Editing a nanobody against the iron donor protein CyaY

The target was CyaY from Betaproteobacteria: MMVRRFHDGGSMTETEYLEKIESAFAWIEAQVDGWNQSYDMVIETGRHGPVLETEFESGQKIITNAQAPTQQLWMASQYGAHHFVLTTEGWLDTRGAGLFEQVFASHASRLASVDCAPKGRTEDF

The starting nanobody was: DVQLVESGGGLVQPGGSLRLSCAASESLFGDDIMAWYRQGPGEQRELVAVIVSGSIRVYADSVKGRFTISRDNAKNMVYLLMSNLRPEDTAVYYCNRADDGPWGQGTQVTVSS

Predicted starting complex, target first:
Amino acid sequence: MMVRRFHDGGSMTETEYLEKIESAFAWIEAQVDGWNQSYDMVIETGRHGPVLETEFESGQKIITNAQAPTQQLWMASQYGAHHFVLTTEGWLDTRGAGLFEQVFASHASRLASVDCAPKGRTEDF
Amino acid sequence: DVQLVESGGGLVQPGGSLRLSCAASESLFGDDIMAWYRQGPGEQRELVAVIVSGSIRVYADSVKGRFTISRDNAKNMVYLLMSNLRPEDTAVYYCNRADDGPWGQGTQVTVSS
């Protein structure tokens, strides 16, 4: 039986986990740069320890958080909160909302009121 | 598993205030995302407020400016200070680690004249 979770025989090392988190944060920063350029917007990112804050022009935010004890990636905005586990298919929502890239872009699209299409995958960064 | 117990609800008049408390059974991890949710009669559970660390907060538009989320990591507590309460704030209130794991019993808030 194939389980599509990153639990096959063990967890990531702390170093591997932090590298995956850095890749996710870098992916967000790249999306924001691209969306700002494409739509002439001023979305700002800021890092505060294990947290990346993405602030939209309305003042509303998407908070992305590294959750090291569980080796998860967490996300929240006024539209909801999500927990992602790393699988062979990428960061997958534990409650069935899909991949991190899609969920993040969906929240961003609502906050920015434009189609914030995601580009690329976190693993490429 | 972290067990979360909500308290502090009650009956209050419109315009009144309440402070809800959420006690965690064990140490909350670092900069965990903690949140308050509510569920009114016949409604879906909805996010009310989120706190990450002691300073990063997100609120639903319906409560912004009236509710304040805070946390005390030394006491393993999360709070929701509700002011200028309205009848539409009537609900069972729950705390959770960003929609993770089992939900507690919640605490009932009833705003009625």
């Amino acid at each position: 039986m194939m389980v599509r979770r990153f639990h096959d025989g063990g967890s990531m090392t702390e170093t591997e986990y932090l590298e995956k988190i850095e890749s996710a944060f870098a992916w967000i920063e790249a999306q924001v740069d691209g969306w700002n350029q494409s739509y002439d917007m001023v979305i700002e990112t800021g890092r505060h320890g294990p947290v990346l804050e993405t602030e939209f022009e309305s003042g509303q935010k998407i908070i992305t958080n590294a959750q090291a004890p569980t080796q998860q990636l967490w996300m929240a905005s006024q539209y909801g909160a999500h927990h992602f586990v790393l699988t062979t298919e990428g960061w997958l929502d534990t409650r069935g909302a899909g991949l991190f890239e899609q969920v993040f872009a969906s929240h961003a699209s609502r906050l920015a009121s434009v189609d914030c299409a995601p580009k690329g995958r976190t693993e490429d960064f | 598993d972290v067990q979360l117990v909500e308290s502090g609800g009650g009956l209050v008049q419109p315009g009144g205030s309440l402070r809800l408390s959420c006690a965690a059974s064990e140490s909350l991890f670092g900069d965990d995302i903690m949140a308050w949710y509510r569920q009114g009669p016949g409604e879906q559970r909805e996010l009310v407020a989120v706190i990450v660390s002691g300073s990063i907060r997100v609120y639903a538009d319906s409560v912004k400016g009236r509710f304040t989320i805070s946390r005390d990591n030394a006491k393993n507590m999360v709070y929701l200070l509700m002011s200028n309460l309205r009848p539409e704030d009537t609900a069972v209130y729950y705390c959770n680690r960003a929609d993770d794991g089992p939900w507690g019993q919640g605490t009932q808030v009833t705003v009625s004249s």

The site lay mainly on the target's β-strands. The nanobody's CDR1 sat near target Asn65, Gln67 and Trp74, its CDR2 covered Val51 and Ile63, and its CDR3 reached His83 and Arg95. Numbering is sequential along each chain and follows no antibody scheme.

All structures and outcomes here were computed, not measured. Each candidate was made from and compared with the reference, the best design up to that point. Below, edited residues are the nanobody's, and the residues they contact are the target's.

The first candidate had threonine in place of Asp100, a CDR3 residue resting against target His83. It ranked lower. No reliable binding pose emerged, leaving the cause unclear.

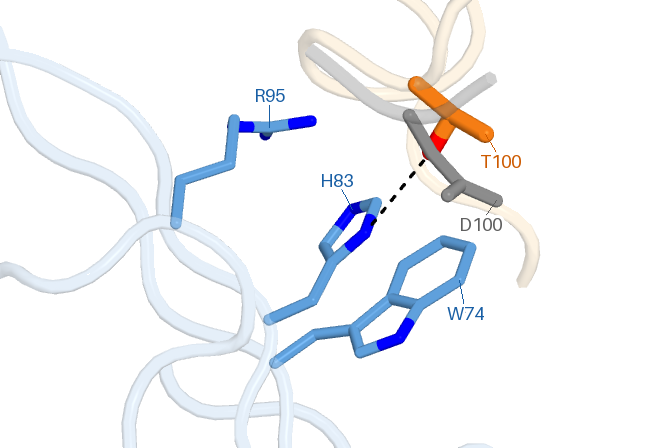
Threonine (orange) in place of Asp100 (gray), with target Trp74, His83 and Arg95 (blue). Only one of the repeated predictions is pictured each time, with dashes for its possible hydrogen bonds; the text goes by what most predictions agree on, which may be fewer bonds.

Next came isoleucine in place of Leu28, which lay in CDR1 without steady target contact. The edit was predicted to be damaging, and the complex could not be modelled confidently. Branching nearer the backbone may have disturbed the loop.

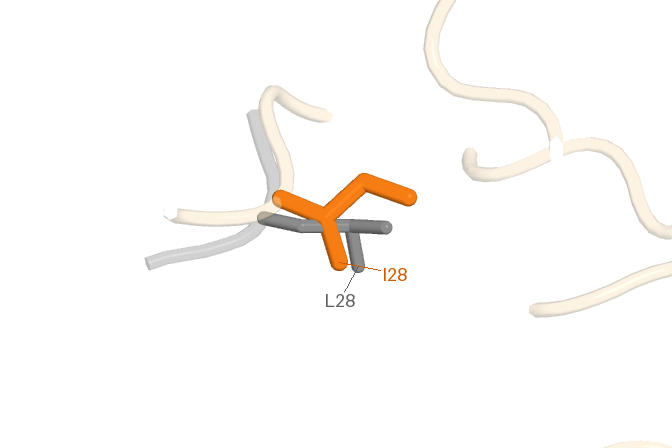
Isoleucine in place of Leu28, overlaid on the earlier pose, with no target residue close enough to draw.

In CDR2, methionine was tried in place of Tyr59, which only grazed target Gln60 and Gln78. This candidate ranked far higher and became the reference. The backbone of Met59 hydrogen-bonded to Gln60. A flexible side chain may have helped the segment settle, though a backbone bond alone does not explain the preference.

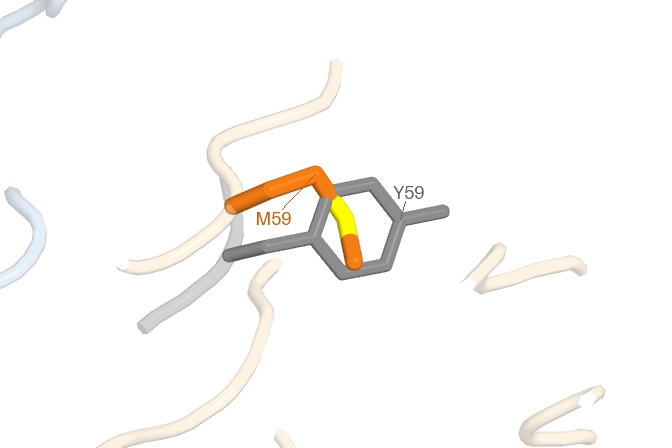
Methionine in place of Tyr59, with no target residue near enough to show.

Histidine in place of Val52 altered a CDR2 residue packed against target Ile63. Predicted binding was much weaker. The histidine touched Val51 and hydrogen-bonded to Asn65, but CDR1 lost contact with target Pro69 and Met75. The larger, polar ring probably shifted the fit over this hydrophobic patch.

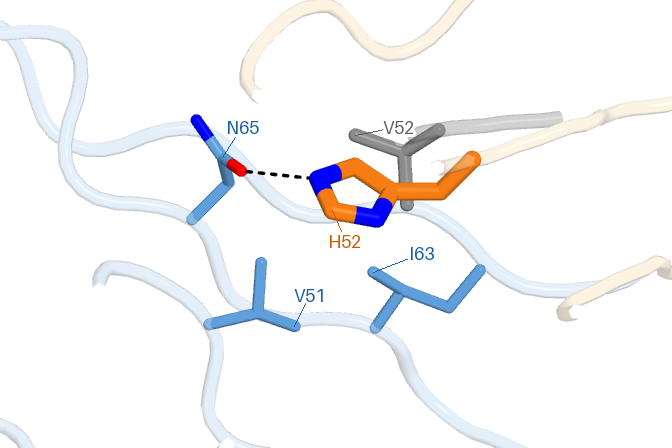
Histidine in place of Val52, with target Val51, Ile63 and Asn65.

Another candidate carried tyrosine in place of Asp32, a CDR1 residue that hydrogen-bonded to target Gln67 and touched Trp74. It underperformed badly in silico. The tyrosine lay against Pro50 and Asn65 instead, and neighbouring Asp31 lost its backbone bond to Asn65. Bulk apparently could not replace a short polar anchor.

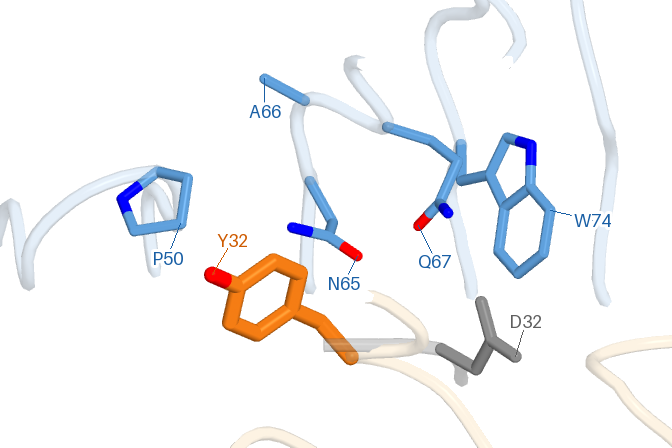
Tyrosine in place of Asp32, with target Pro50, Asn65, Ala66, Gln67 and Trp74.

Tyrosine was also tested in place of Asp99, whose backbone in CDR3 hydrogen-bonded to target Arg95. The result ranked far lower, with no dependable pose. A large ring may fit poorly beside that arginine.

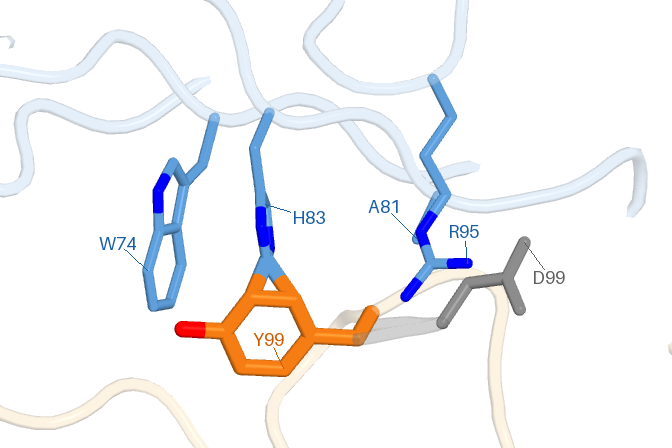
Tyrosine in place of Asp99, with target Trp74, Ala81, His83 and Arg95.

Asparagine in place of Val58 changed a CDR2 residue that leaned on target Ile63, Ser77 and Gln78. The edit was predicted to be advantageous and was carried forward. Asn58 hydrogen-bonded to Gln60 and the backbone of Lys61, while the nanobody's Arg57 gained a backbone bond to Lys61. An amide can both donate and accept hydrogen bonds, which probably suited this strand.

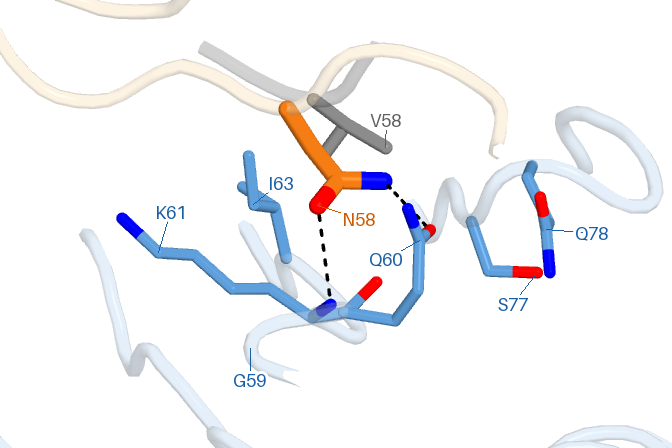
Asparagine in place of Val58, with target Gln60, Lys61, Ile63 and nearby residues.

The next candidate combined methionine in place of Ile56 with glutamine in place of Asp99. Ile56 had packed against target His48, Val51, Glu53 and Ile63, and Asp99 now formed a salt bridge with Arg95. The pair was predicted to bind much worse and gave no trustworthy pose. Altered packing, the lost charge or both could have been responsible.

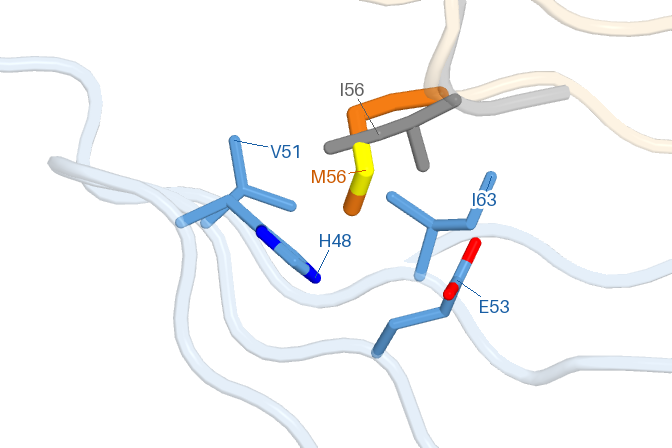
Methionine in place of Ile56, with target His48, Val51, Glu53 and Ile63.

Within CDR3, asparagine in place of Arg97 was paired with aspartate in place of Gly101. The arginine had rested on target Trp74, and the glycine had brushed Arg95. This candidate ranked far lower and could not be placed reliably. Losing a long side chain against the tryptophan may have mattered, as may losing glycine's flexibility.

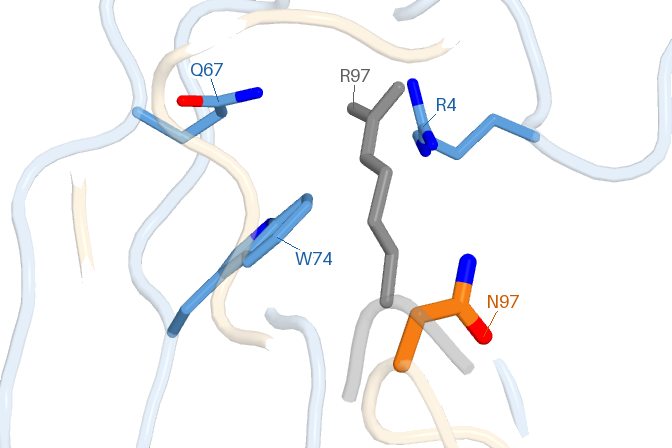
Asparagine in place of Arg97, with target Arg4, Gln67 and Trp74.

A broader candidate had asparagine in place of Asp31, isoleucine in place of Asn58, tyrosine in place of Met59 and aspartate in place of Gly101. Asp31 had contacted target Pro50 and Asn65, positions 58 and 59 had bonded to Gln60, and Gly101 had skimmed Arg95. The combination underperformed in silico. Asn31 added a bond to Ala66, Tyr59 kept the backbone bond to Gln60, and Asp101 formed a salt bridge with Arg95. However, the hydrogen bonds from positions 57 and 58 disappeared, which may have outweighed the gains.

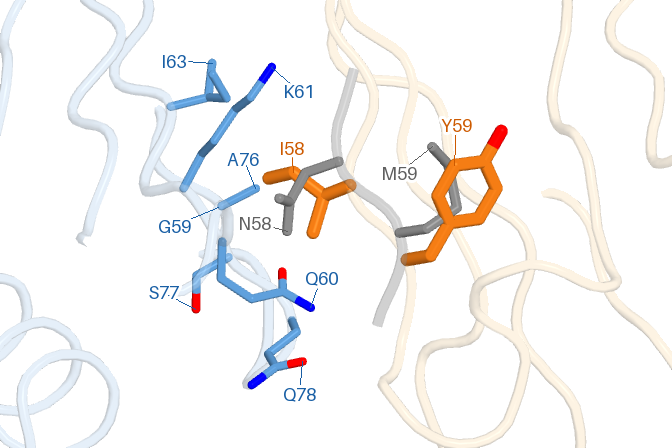
Isoleucine in place of Asn58 and tyrosine in place of Met59, with target Gln60, Lys61, Ile63 and their neighbours.

Then came threonine in place of Ile33, aspartate in place of Asn58, valine in place of Arg97 and glutamate in place of Asp100. Ile33 had packed on target Asn65, Trp74, Met75 and Ala76, while the others had met Gln60 and Lys61, Trp74, and His83, respectively. The set was predicted to be severely damaging. Without a credible pose no edit could be singled out, although both side chains on Trp74 had shrunk.

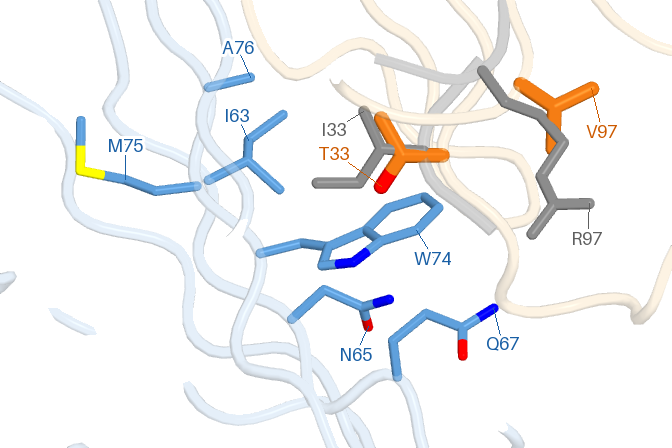
Threonine in place of Ile33 and valine in place of Arg97, overlaid on the earlier pose, with target Trp74 and surrounding residues.

Methionine in place of Ile33, on the patch around target Trp74, was combined with glutamine in place of Asp100, against His83. Predicted to bind more tightly, this candidate became the reference. Met33 reached Ile63 while keeping Trp74, Met75 and Ala76. Gln100 hydrogen-bonded to His83 and touched Trp74, which Arg97 no longer did. The longer reach of either new side chain may have helped.

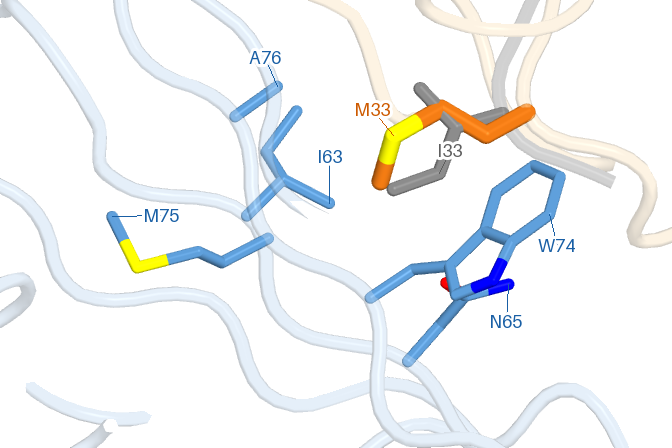
Methionine in place of Ile33, with target Ile63, Asn65, Trp74, Met75 and Ala76.

Another set introduced alanine in place of Val50, lysine in place of Arg57, arginine in place of Met59 and proline in place of Ala98. Val50 had touched target Ala76, and the backbones of the others had bonded to Lys61, Gln60 and His83, respectively. It ranked far lower, with no convincing pose. Proline cannot donate a backbone hydrogen bond, making it a plausible but unproven cause.

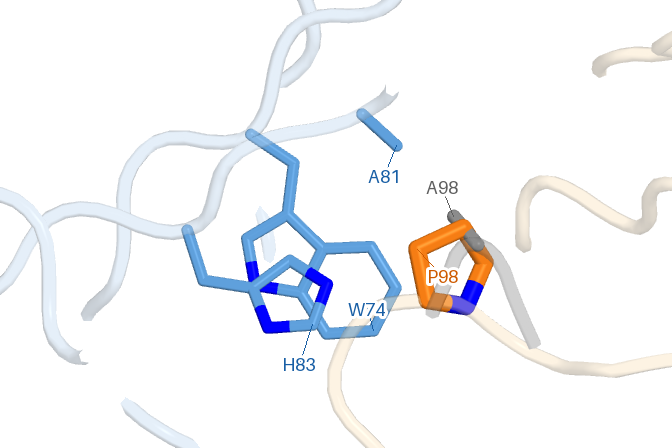
Proline in place of Ala98, overlaid on the earlier pose, with target Trp74, Ala81 and His83.

The following candidate had aspartate in place of Gly30, threonine in place of Arg57, glutamine in place of Asp99 and aspartate in place of Gln100. Gly30 had lacked steady contact, Arg57 had bonded to target Lys61, Asp99 had paired with Arg95, and Gln100 had met Trp74 and His83. It outperformed the reference in silico and replaced it. Gln99 hydrogen-bonded to His83 and Thr94 and packed along Arg95, perhaps taking over from position 100, which now made little contact. Thr57 kept the backbone bond, and Asp30 stayed uninvolved. Credit could not be divided, but the earlier setback with Gln99 evidently depended on its context.

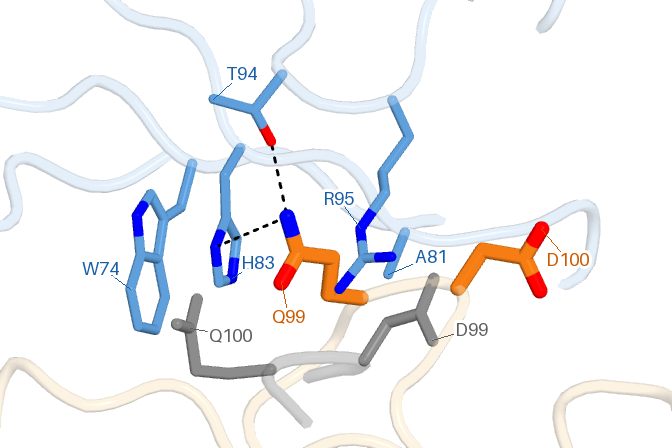
Glutamine in place of Asp99 and aspartate in place of Gln100, with target His83, Thr94, Arg95 and nearby residues.

Leucine in place of Met33 came with isoleucine in place of Asn58. The methionine had covered target Ile63, Trp74 and Ala76, and the asparagine had bonded to Gln60 and Lys61. The pair was predicted to bind worse. Leu33 touched Asn65, Trp74 and Met75, while Ile58 packed broadly but made no hydrogen bonds. As with the earlier Ile58 combination, extra packing may not have repaid that loss.

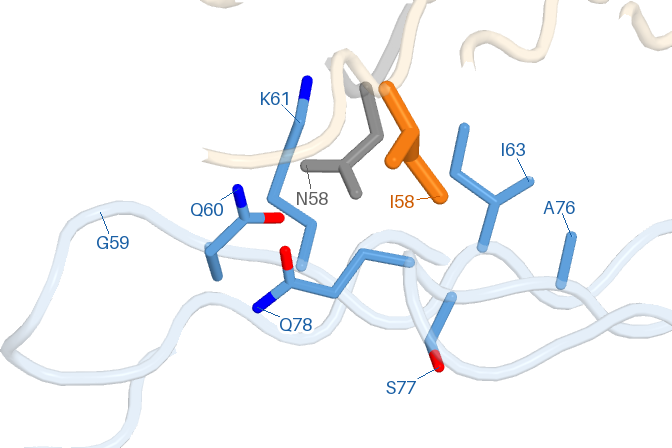
Isoleucine in place of Asn58, with target Gln60, Lys61, Ile63 and adjacent residues.

Arginine was then tried in place of Ala98, whose backbone bonded to target His83. Predicted binding weakened sharply. Arg98 bonded to His83 and Thr94, but the nanobody's Gln99 lost its hold on His83. The new positive charge also sat close to target Arg95, so repulsion and crowding were likely causes.

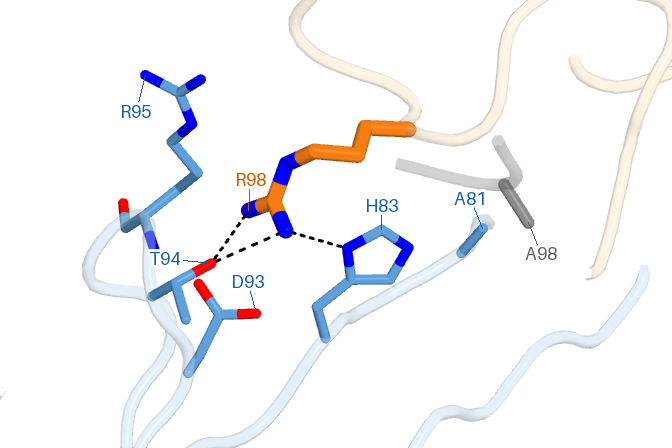
Arginine in place of Ala98, with target Ala81, His83, Asp93, Thr94 and Arg95.

The best design overall ranked far above the start and had a confidently modelled interface. It carried Asp30, Met33, Thr57, Asn58, Met59 and Gln99, with position 100 back at aspartate: DVQLVESGGGLVQPGGSLRLSCAASESLFDDDMMAWYRQGPGEQRELVAVIVSGSITNMADSVKGRFTISRDNAKNMVYLLMSNLRPEDTAVYYCNRAQDGPWGQGTQVTVSS

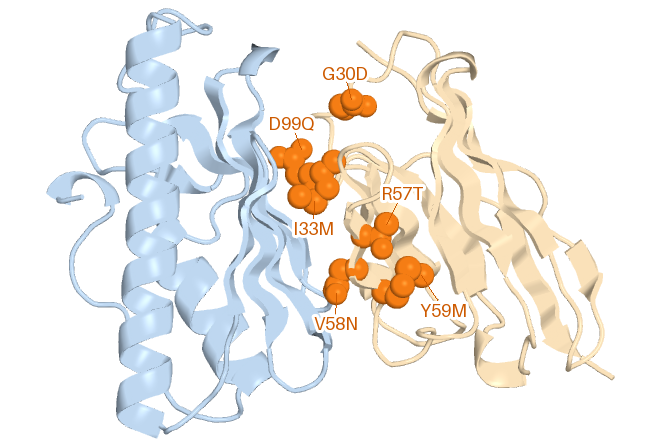
The final complex, with the target pale blue, the nanobody pale orange and the changed side chains as orange spheres.

For this target, the predictions favor a hydrophobic centre with polar edges. In the centre, the nanobody's Met33, Val50, Val52 and Ile56 covered target Val51, Ile63, Trp74 and Ala76, with Arg97 also against Trp74. At one edge, they favor methionine at nanobody position 59 and a neutral amide at 58, bonding to target Gln60 and Lys61. These were the edits that helped on their own. Elsewhere they favor a short polar residue at 32 for target Gln67, and a small one at 98, whose backbone met His83. Glutamine at 99 suited His83 and Thr94, though only in combination. They disfavor rings at nanobody positions 32, 52 and 99, a bulky positive side chain at 98 beside target Arg95, and trading the hydrogen bonds of position 58 for more packing.